User: An exposed tryptophan lies on a strand of this target, the Variant SH3 domain-containing protein from Roseobacteraceae. How does this 92-residue minibinder meet it?

Target: MARSTPERATLTQDWQASYTPALSVARGQRLASHHTDPDNPGWRWTTNAEGLGGWLPEGLVVDGCATADFDSTELTIAAGTPVVRLLRLNGWSLCETPQGTTGWLPDSHLMSL

Starting binder: QRESERSRRERRALTDEAFHELIEFLKELGLSRPEYHAILQALHRGKSPEAAREEFEALLKDAPDAEAHLTRFESLIRELEEAAREAEAADQ

Model: Binder helix 2 lies across that tryptophan, W45, and the target's nearby Y19 and W55. Helix 1 follows the target from H35 to D39. Every structure and binding effect discussed here is computed, not measured.

User: What happens with R33S/Q41R/H44Y, all in helix 2?

Model: This mutant ranks far worse than the start. Binder R33 lies against target W15, hydrogen-bonds to S18 and forms a salt bridge with D37; serine keeps only the S18 bond. R41 gives up glutamine's contact with target W45 and its bonds to the backbone of P21 and G53. Y44 adds a bond to target H35. These simultaneous edits leave the cause open.

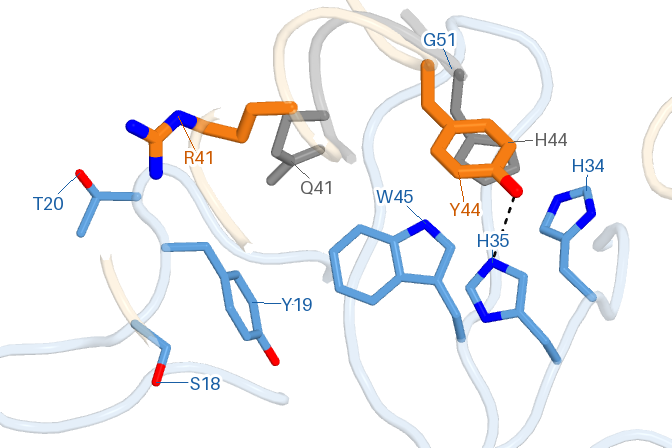
H44Y and Q41R near target Y19, H35 and W45, with old side chains gray, new ones orange and target residues blue. The close-ups each come from a single predicted structure, whose polar contacts are dashed; the description keeps to bonds found in a majority of the models.

User: And L40V/Q41L/R45S?

Model: Predicted binding is about unchanged, so the start remains the working design. The shorter V40 loses target H35 but keeps W45. L41 also touches W45, though it cannot make glutamine's hydrogen bonds, and binder position 45 only grazes the target either way. Those bonds appear dispensable in this combination.

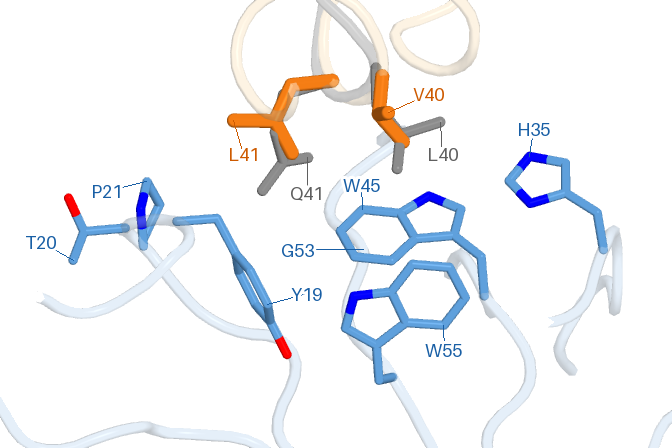
Q41L and L40V beside target Y19, H35 and W45.

User: What about R33T alone?

Model: It is a far poorer predicted binder. Threonine touches target S18 but loses the bond to it, along with the W15 contact and the D37 salt bridge. Binder Y36 also loses its bond to target D39. Arginine probably suits this spot because its long chain can lie along a ring while its charged tip reaches an acid.

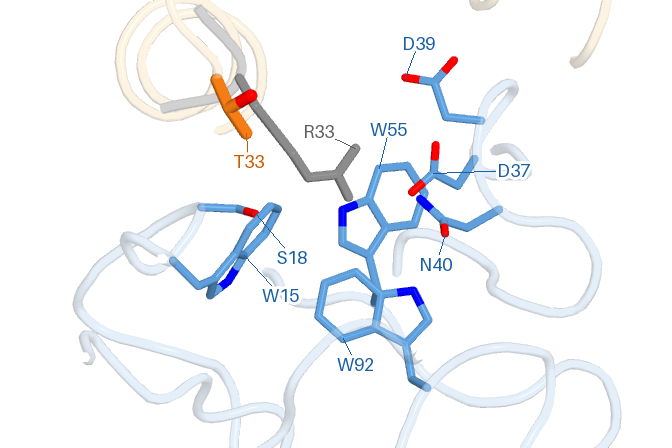
R33T near target W15, S18 and D37.

User: How does R12Q/H44Y/E67P fare?

Model: It ranks better and becomes the working design. Q12, in helix 1, removes a positive charge close to target R44. Y44 keeps histidine's contacts with target H34, W45 and T47, and extends to H35 with a hydrogen bond. P67, in helix 4, makes no lasting contact. Reduced repulsion and a larger ring are both plausible reasons, but neither is isolated.

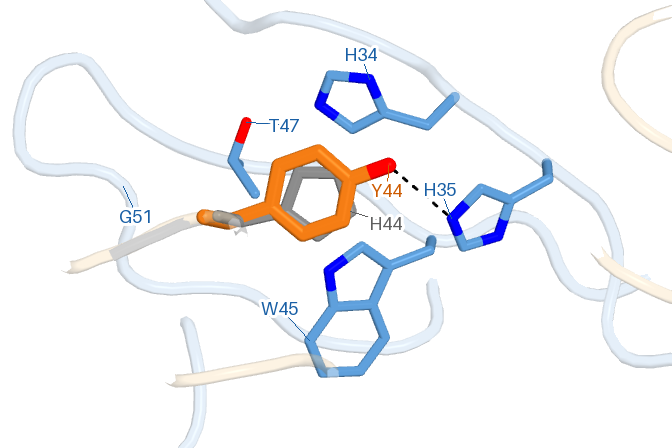
H44Y among target H34, H35, W45 and T47.

User: What does Q41N do to that design?

Model: It ranks about level and is not kept. Binder Q41 rests on target W45 and bonds to the P21 backbone, whereas the shorter asparagine only brushes Y19 and W45. Glutamine's reach seems to add little.

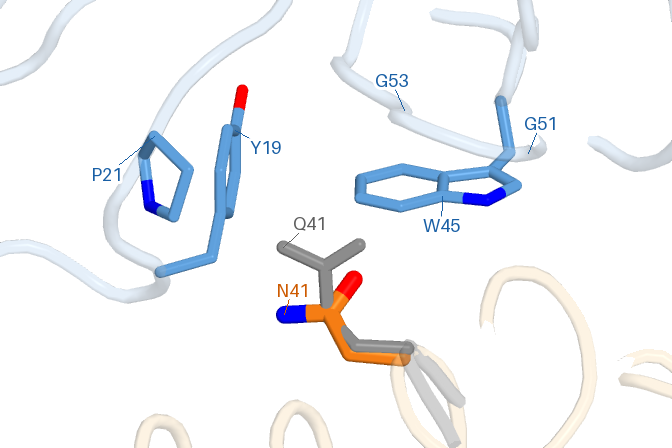
Q41N near target Y19, P21 and W45.

User: And H37N, in helix 2?

Model: That edit is predicted to impair binding. The binder's histidine nestles among target S18, Y19, W45 and W55, and hydrogen-bonds to W55. Asparagine keeps that bond and adds bonds to S18, but loses the close fit against both tryptophans. Filling this aromatic pocket may matter more than extra hydrogen bonds.

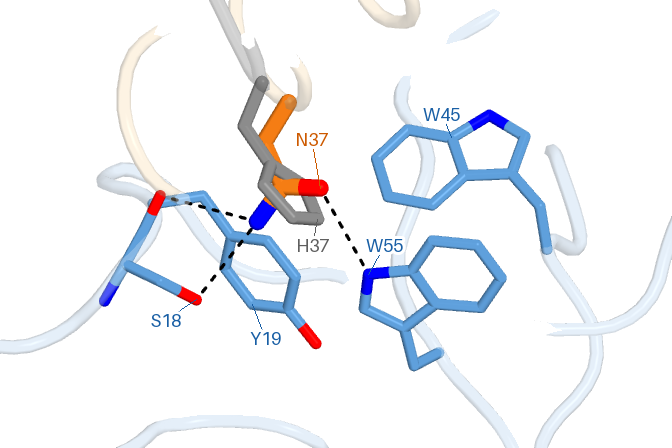
H37N among target S18, Y19, W45 and W55.

User: What about A84E, in helix 4?

Model: No real change in affinity is expected. Alanine has no persistent contact, and glutamate only skims target H34 and H35, so this position looks peripheral.

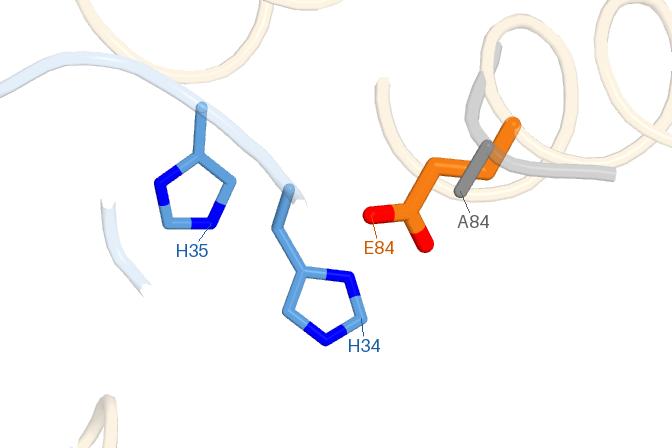
A84E near target H34 and H35.

User: What does R33S do by itself?

Model: The mutant is less likely to bind, by the model. Serine retains the bond to target S18 but reaches neither W15 nor D37. Small gains along binder helix 1 apparently fail to compensate. As with threonine, a short hydroxyl side chain seems unable to replace arginine.

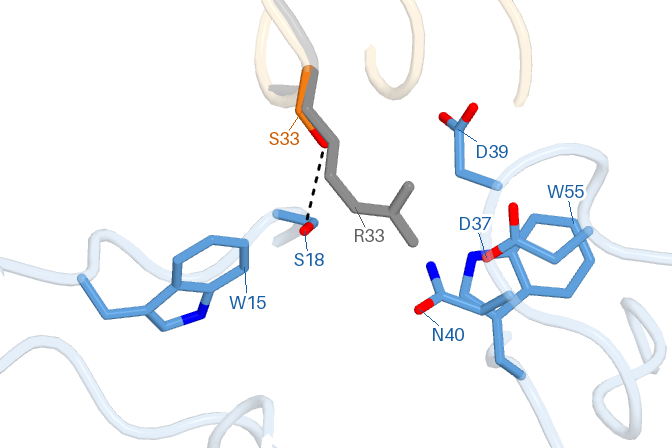
R33S near target W15, S18 and D37.

User: And Y44T?

Model: It is expected to reduce affinity. Threonine touches and hydrogen-bonds to target W45, but gives up H34, H35 and T47. The binder's tyrosine presumably helps by spanning this whole patch of strand surface.

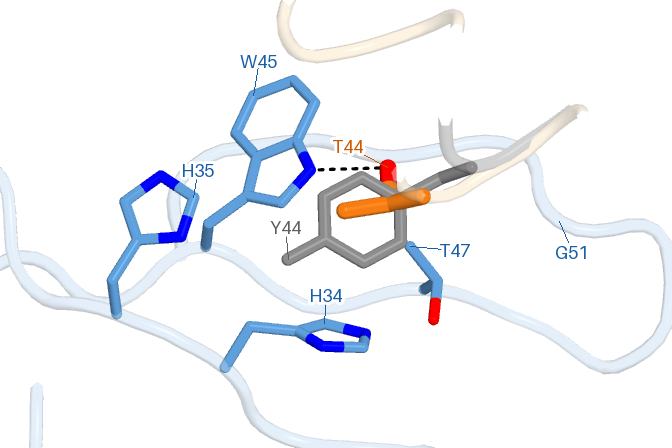
Y44T beside target H34, H35, W45 and T47.

User: How about F19Y/P34K/H37N?

Model: This mutant ranks far worse. In helix 1, binder Y19 keeps phenylalanine's contacts with target H35, P38 and W55, and adds T36. K34 touches target S18 as well as Q16. N37 again trades tryptophan contact for bonds to S18. H37N is unfavorable alone, but the contacts don't explain the larger drop here.

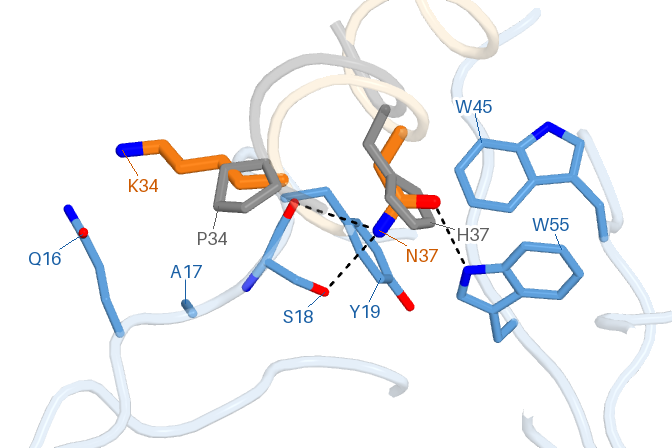
H37N and P34K near target Q16, S18, Y19 and W55.

User: What about an acid, Y44D?

Model: It makes a poorer predicted binder. Aspartate bonds to target W45 and touches T47, but loses H34 and H35. Binder L40 and Q41 also lose their contacts with W45. Together with threonine, this suggests that a bond to the tryptophan cannot replace a broad ring.

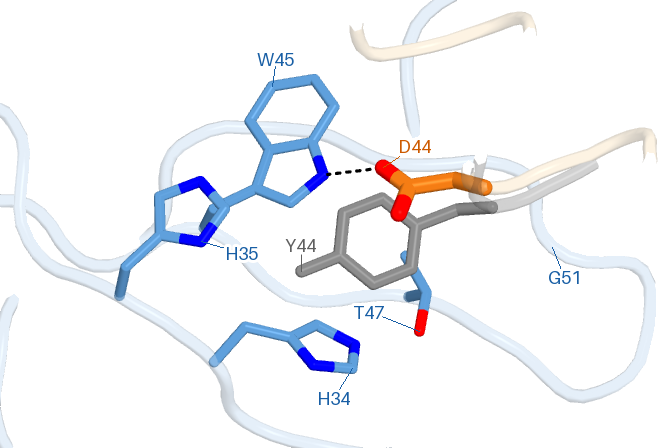
Y44D beside target H34, H35, W45 and T47.

User: And P34T, early in helix 2?

Model: The ranking hardly moves, and the working design stays. Threonine keeps proline's contact with target Q16 and adds S18, so the proline ring does not appear essential against this loop.

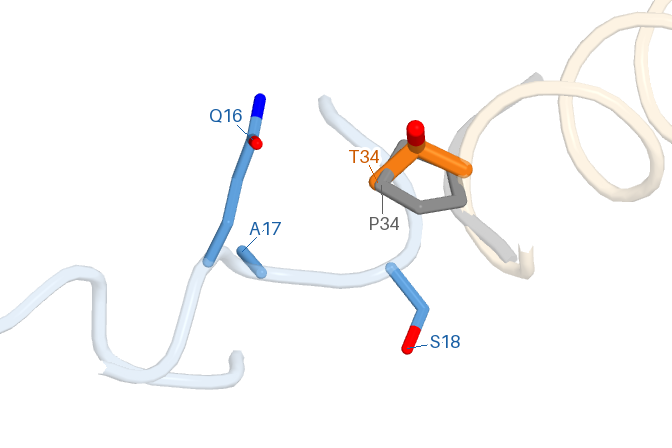
P34T near target Q16, A17 and S18.

User: What comes of H20A/P34K/A84E?

Model: It is about as likely to bind, by the model. Binder A20 loses histidine's bonds to target T36 but still touches P38. K34 keeps the contact with target Q16, and E84 bonds to target H34. Either the T36 bonds contribute little or the other edits offset their loss.

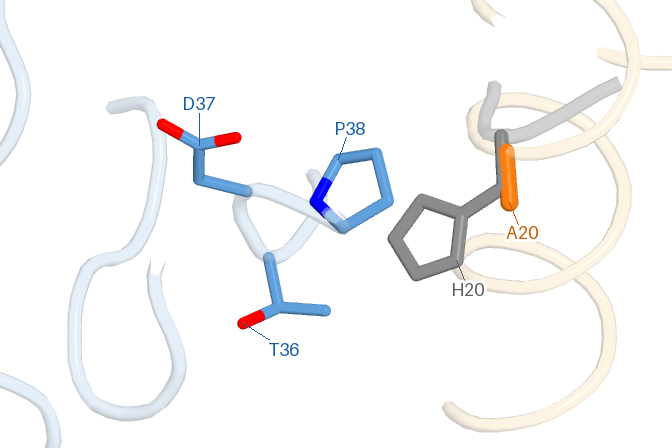
H20A beside target T36, D37 and P38.

User: And F19H/R33N/Q41M?

Model: This is a far poorer predicted binder. Its placement on the target is too uncertain to describe new contacts. The edits replace the phenylalanine against target H35, P38 and W55, the arginine paired with D37, and the glutamine on W45. Losing R33 fits the earlier declines, though its share is unknown.

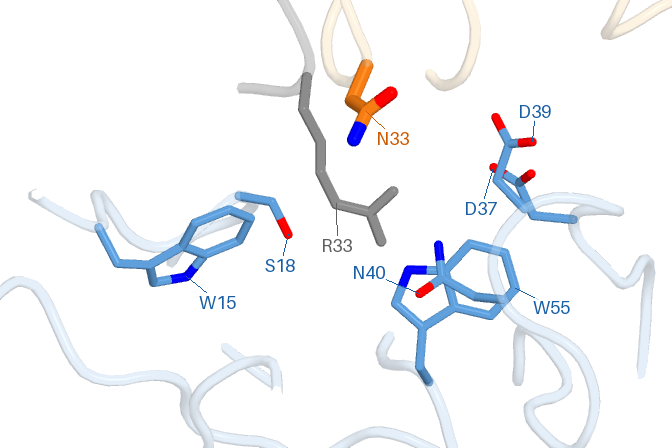
R33N near target W15, S18 and D37.

User: What about Q12Y/H37Y/R45N?

Model: The combination is predicted to impair binding severely. Binder Y12 settles against target S33 and R44, and N45 bonds to the backbone of target G51 and G53. Y37 keeps target S18, Y19 and W55 but loses W45. Tyrosine may fit the pocket less well than histidine, but no single edit can be blamed.

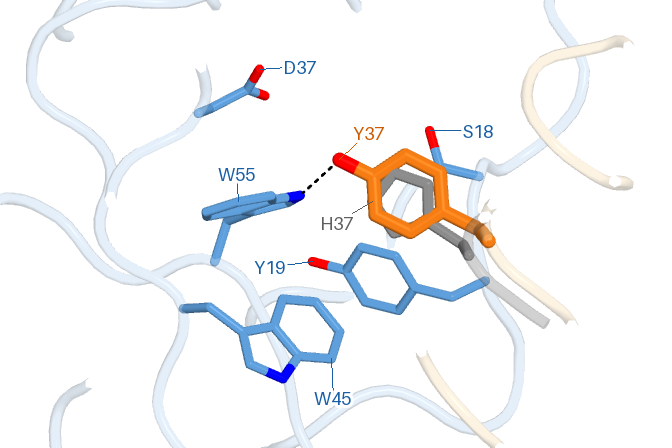
H37Y among target S18, Y19, W45 and W55.

User: How does T15I, in helix 1, fare?

Model: It is expected to enhance affinity and is carried into the working design. Threonine rests against target H35, while isoleucine only grazes H34 and H35. Binder Q12 gains contact with target R44 and a bond to the H34 backbone, while D16 loses a bond to target T36 and H37 sits less closely against W55. These shifts don't clearly explain the gain. Isoleucine's greater hydrophobicity or better tolerance of a helix might contribute.

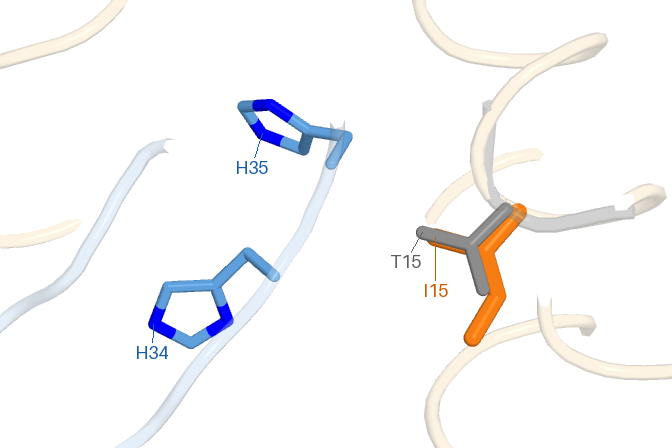
T15I near target H34 and H35.

User: With I15 present, what does Q41N do?

Model: Predicted binding again stays about the same, and Q41 is retained. Asparagine loses the bond to the target's P21 backbone and only lightly meets Y19 and W45, which supports reading this position as tolerant.

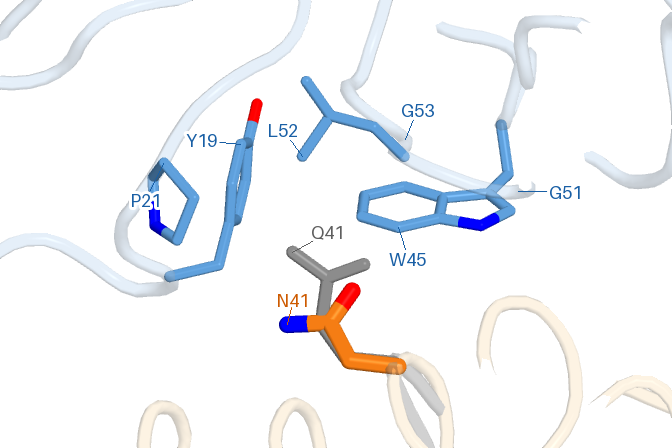
Q41N beside target Y19, P21 and W45.

User: And H37N in this background?

Model: It ranks worse here too. Asparagine bonds to target S18 and W55 and touches Y19, but loses W45. Binder L40 gains contact with target W55, apparently too little to make up for the missing histidine ring.

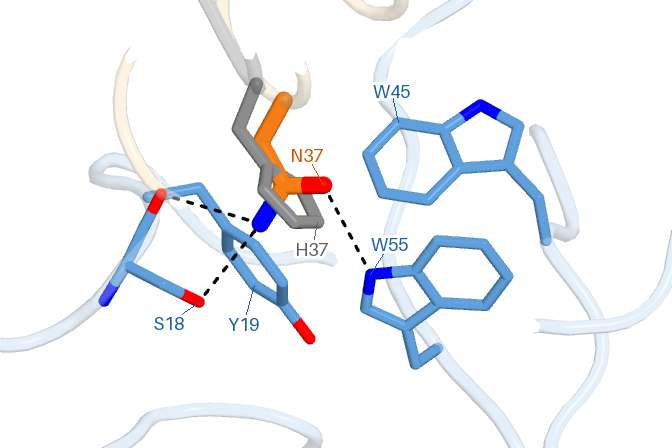
H37N within reach of target S18, Y19, W45 and W55.

User: What about R2E/H37N/Q41N?

Model: This mutant is much less likely to bind, by the model. Binder position 2 makes no lasting contact either way. N37 bonds to target S18 and W55 and this time touches W45, while N41 touches W45 and bonds to the G53 backbone instead of P21. The contacts don't explain why the drop exceeds that of H37N alone. Shrinking neighboring side chains together may be costly, but R2E could also play a part.

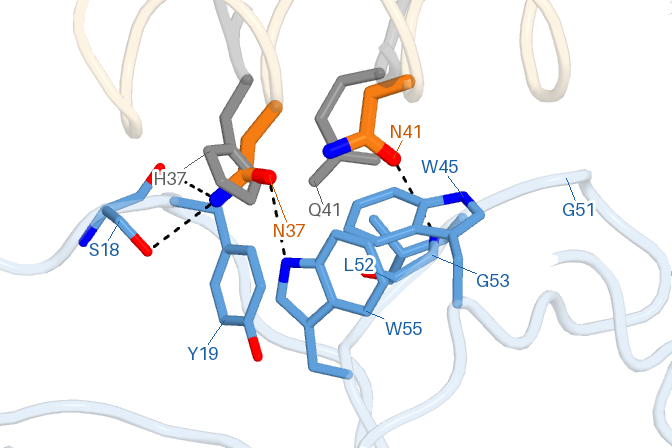
H37N and Q41N near target S18, Y19, W45, G53 and W55.

User: Which design comes out best, and what does this target want?

Model: The best carries R12Q/T15I/H44Y/E67P. It ranks better than the start, and its interface is predicted with confidence.

Final binder: QRESERSRRERQALIDEAFHELIEFLKELGLSRPEYHAILQALYRGKSPEAAREEFEALLKDAPDAPAHLTRFESLIRELEEAAREAEAADQ

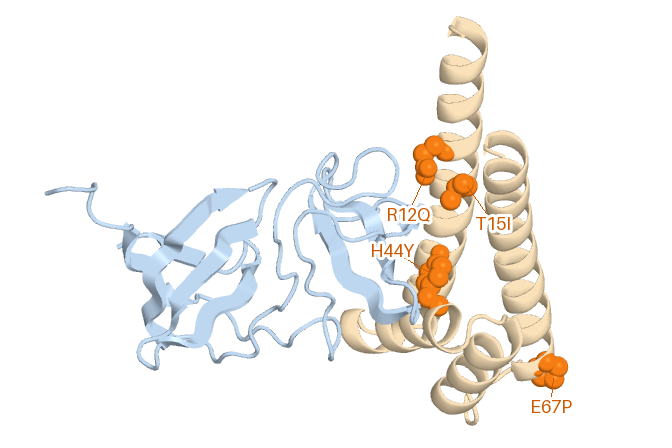
The whole final complex, with the target pale blue, the binder pale orange and side chains that differ from the start as orange spheres.

The predictions favor three anchors on binder helix 2. Position 33 wants arginine, lying along target W15 and pairing with D37. Position 37 wants histidine in the pocket of target S18, Y19, W45 and W55. Position 44 wants a broad ring, with tyrosine covering target H34, H35, W45 and T47.

On helix 1, they favor isoleucine over threonine at 15. Neutral glutamine at 12 accompanies a gain and plausibly suits target R44. The best design also keeps F19 against target H35, P38 and W55, and salt bridges from D16 to target R44 and K27 to target D39, though none is tested alone. Binder positions 34, 41 and 84 tolerate the single edits tried.

What the predictions disfavor is putting small polar residues in place of the anchors. Even when these make new hydrogen bonds, the target's aromatic surface appears to prefer side chains that cover it.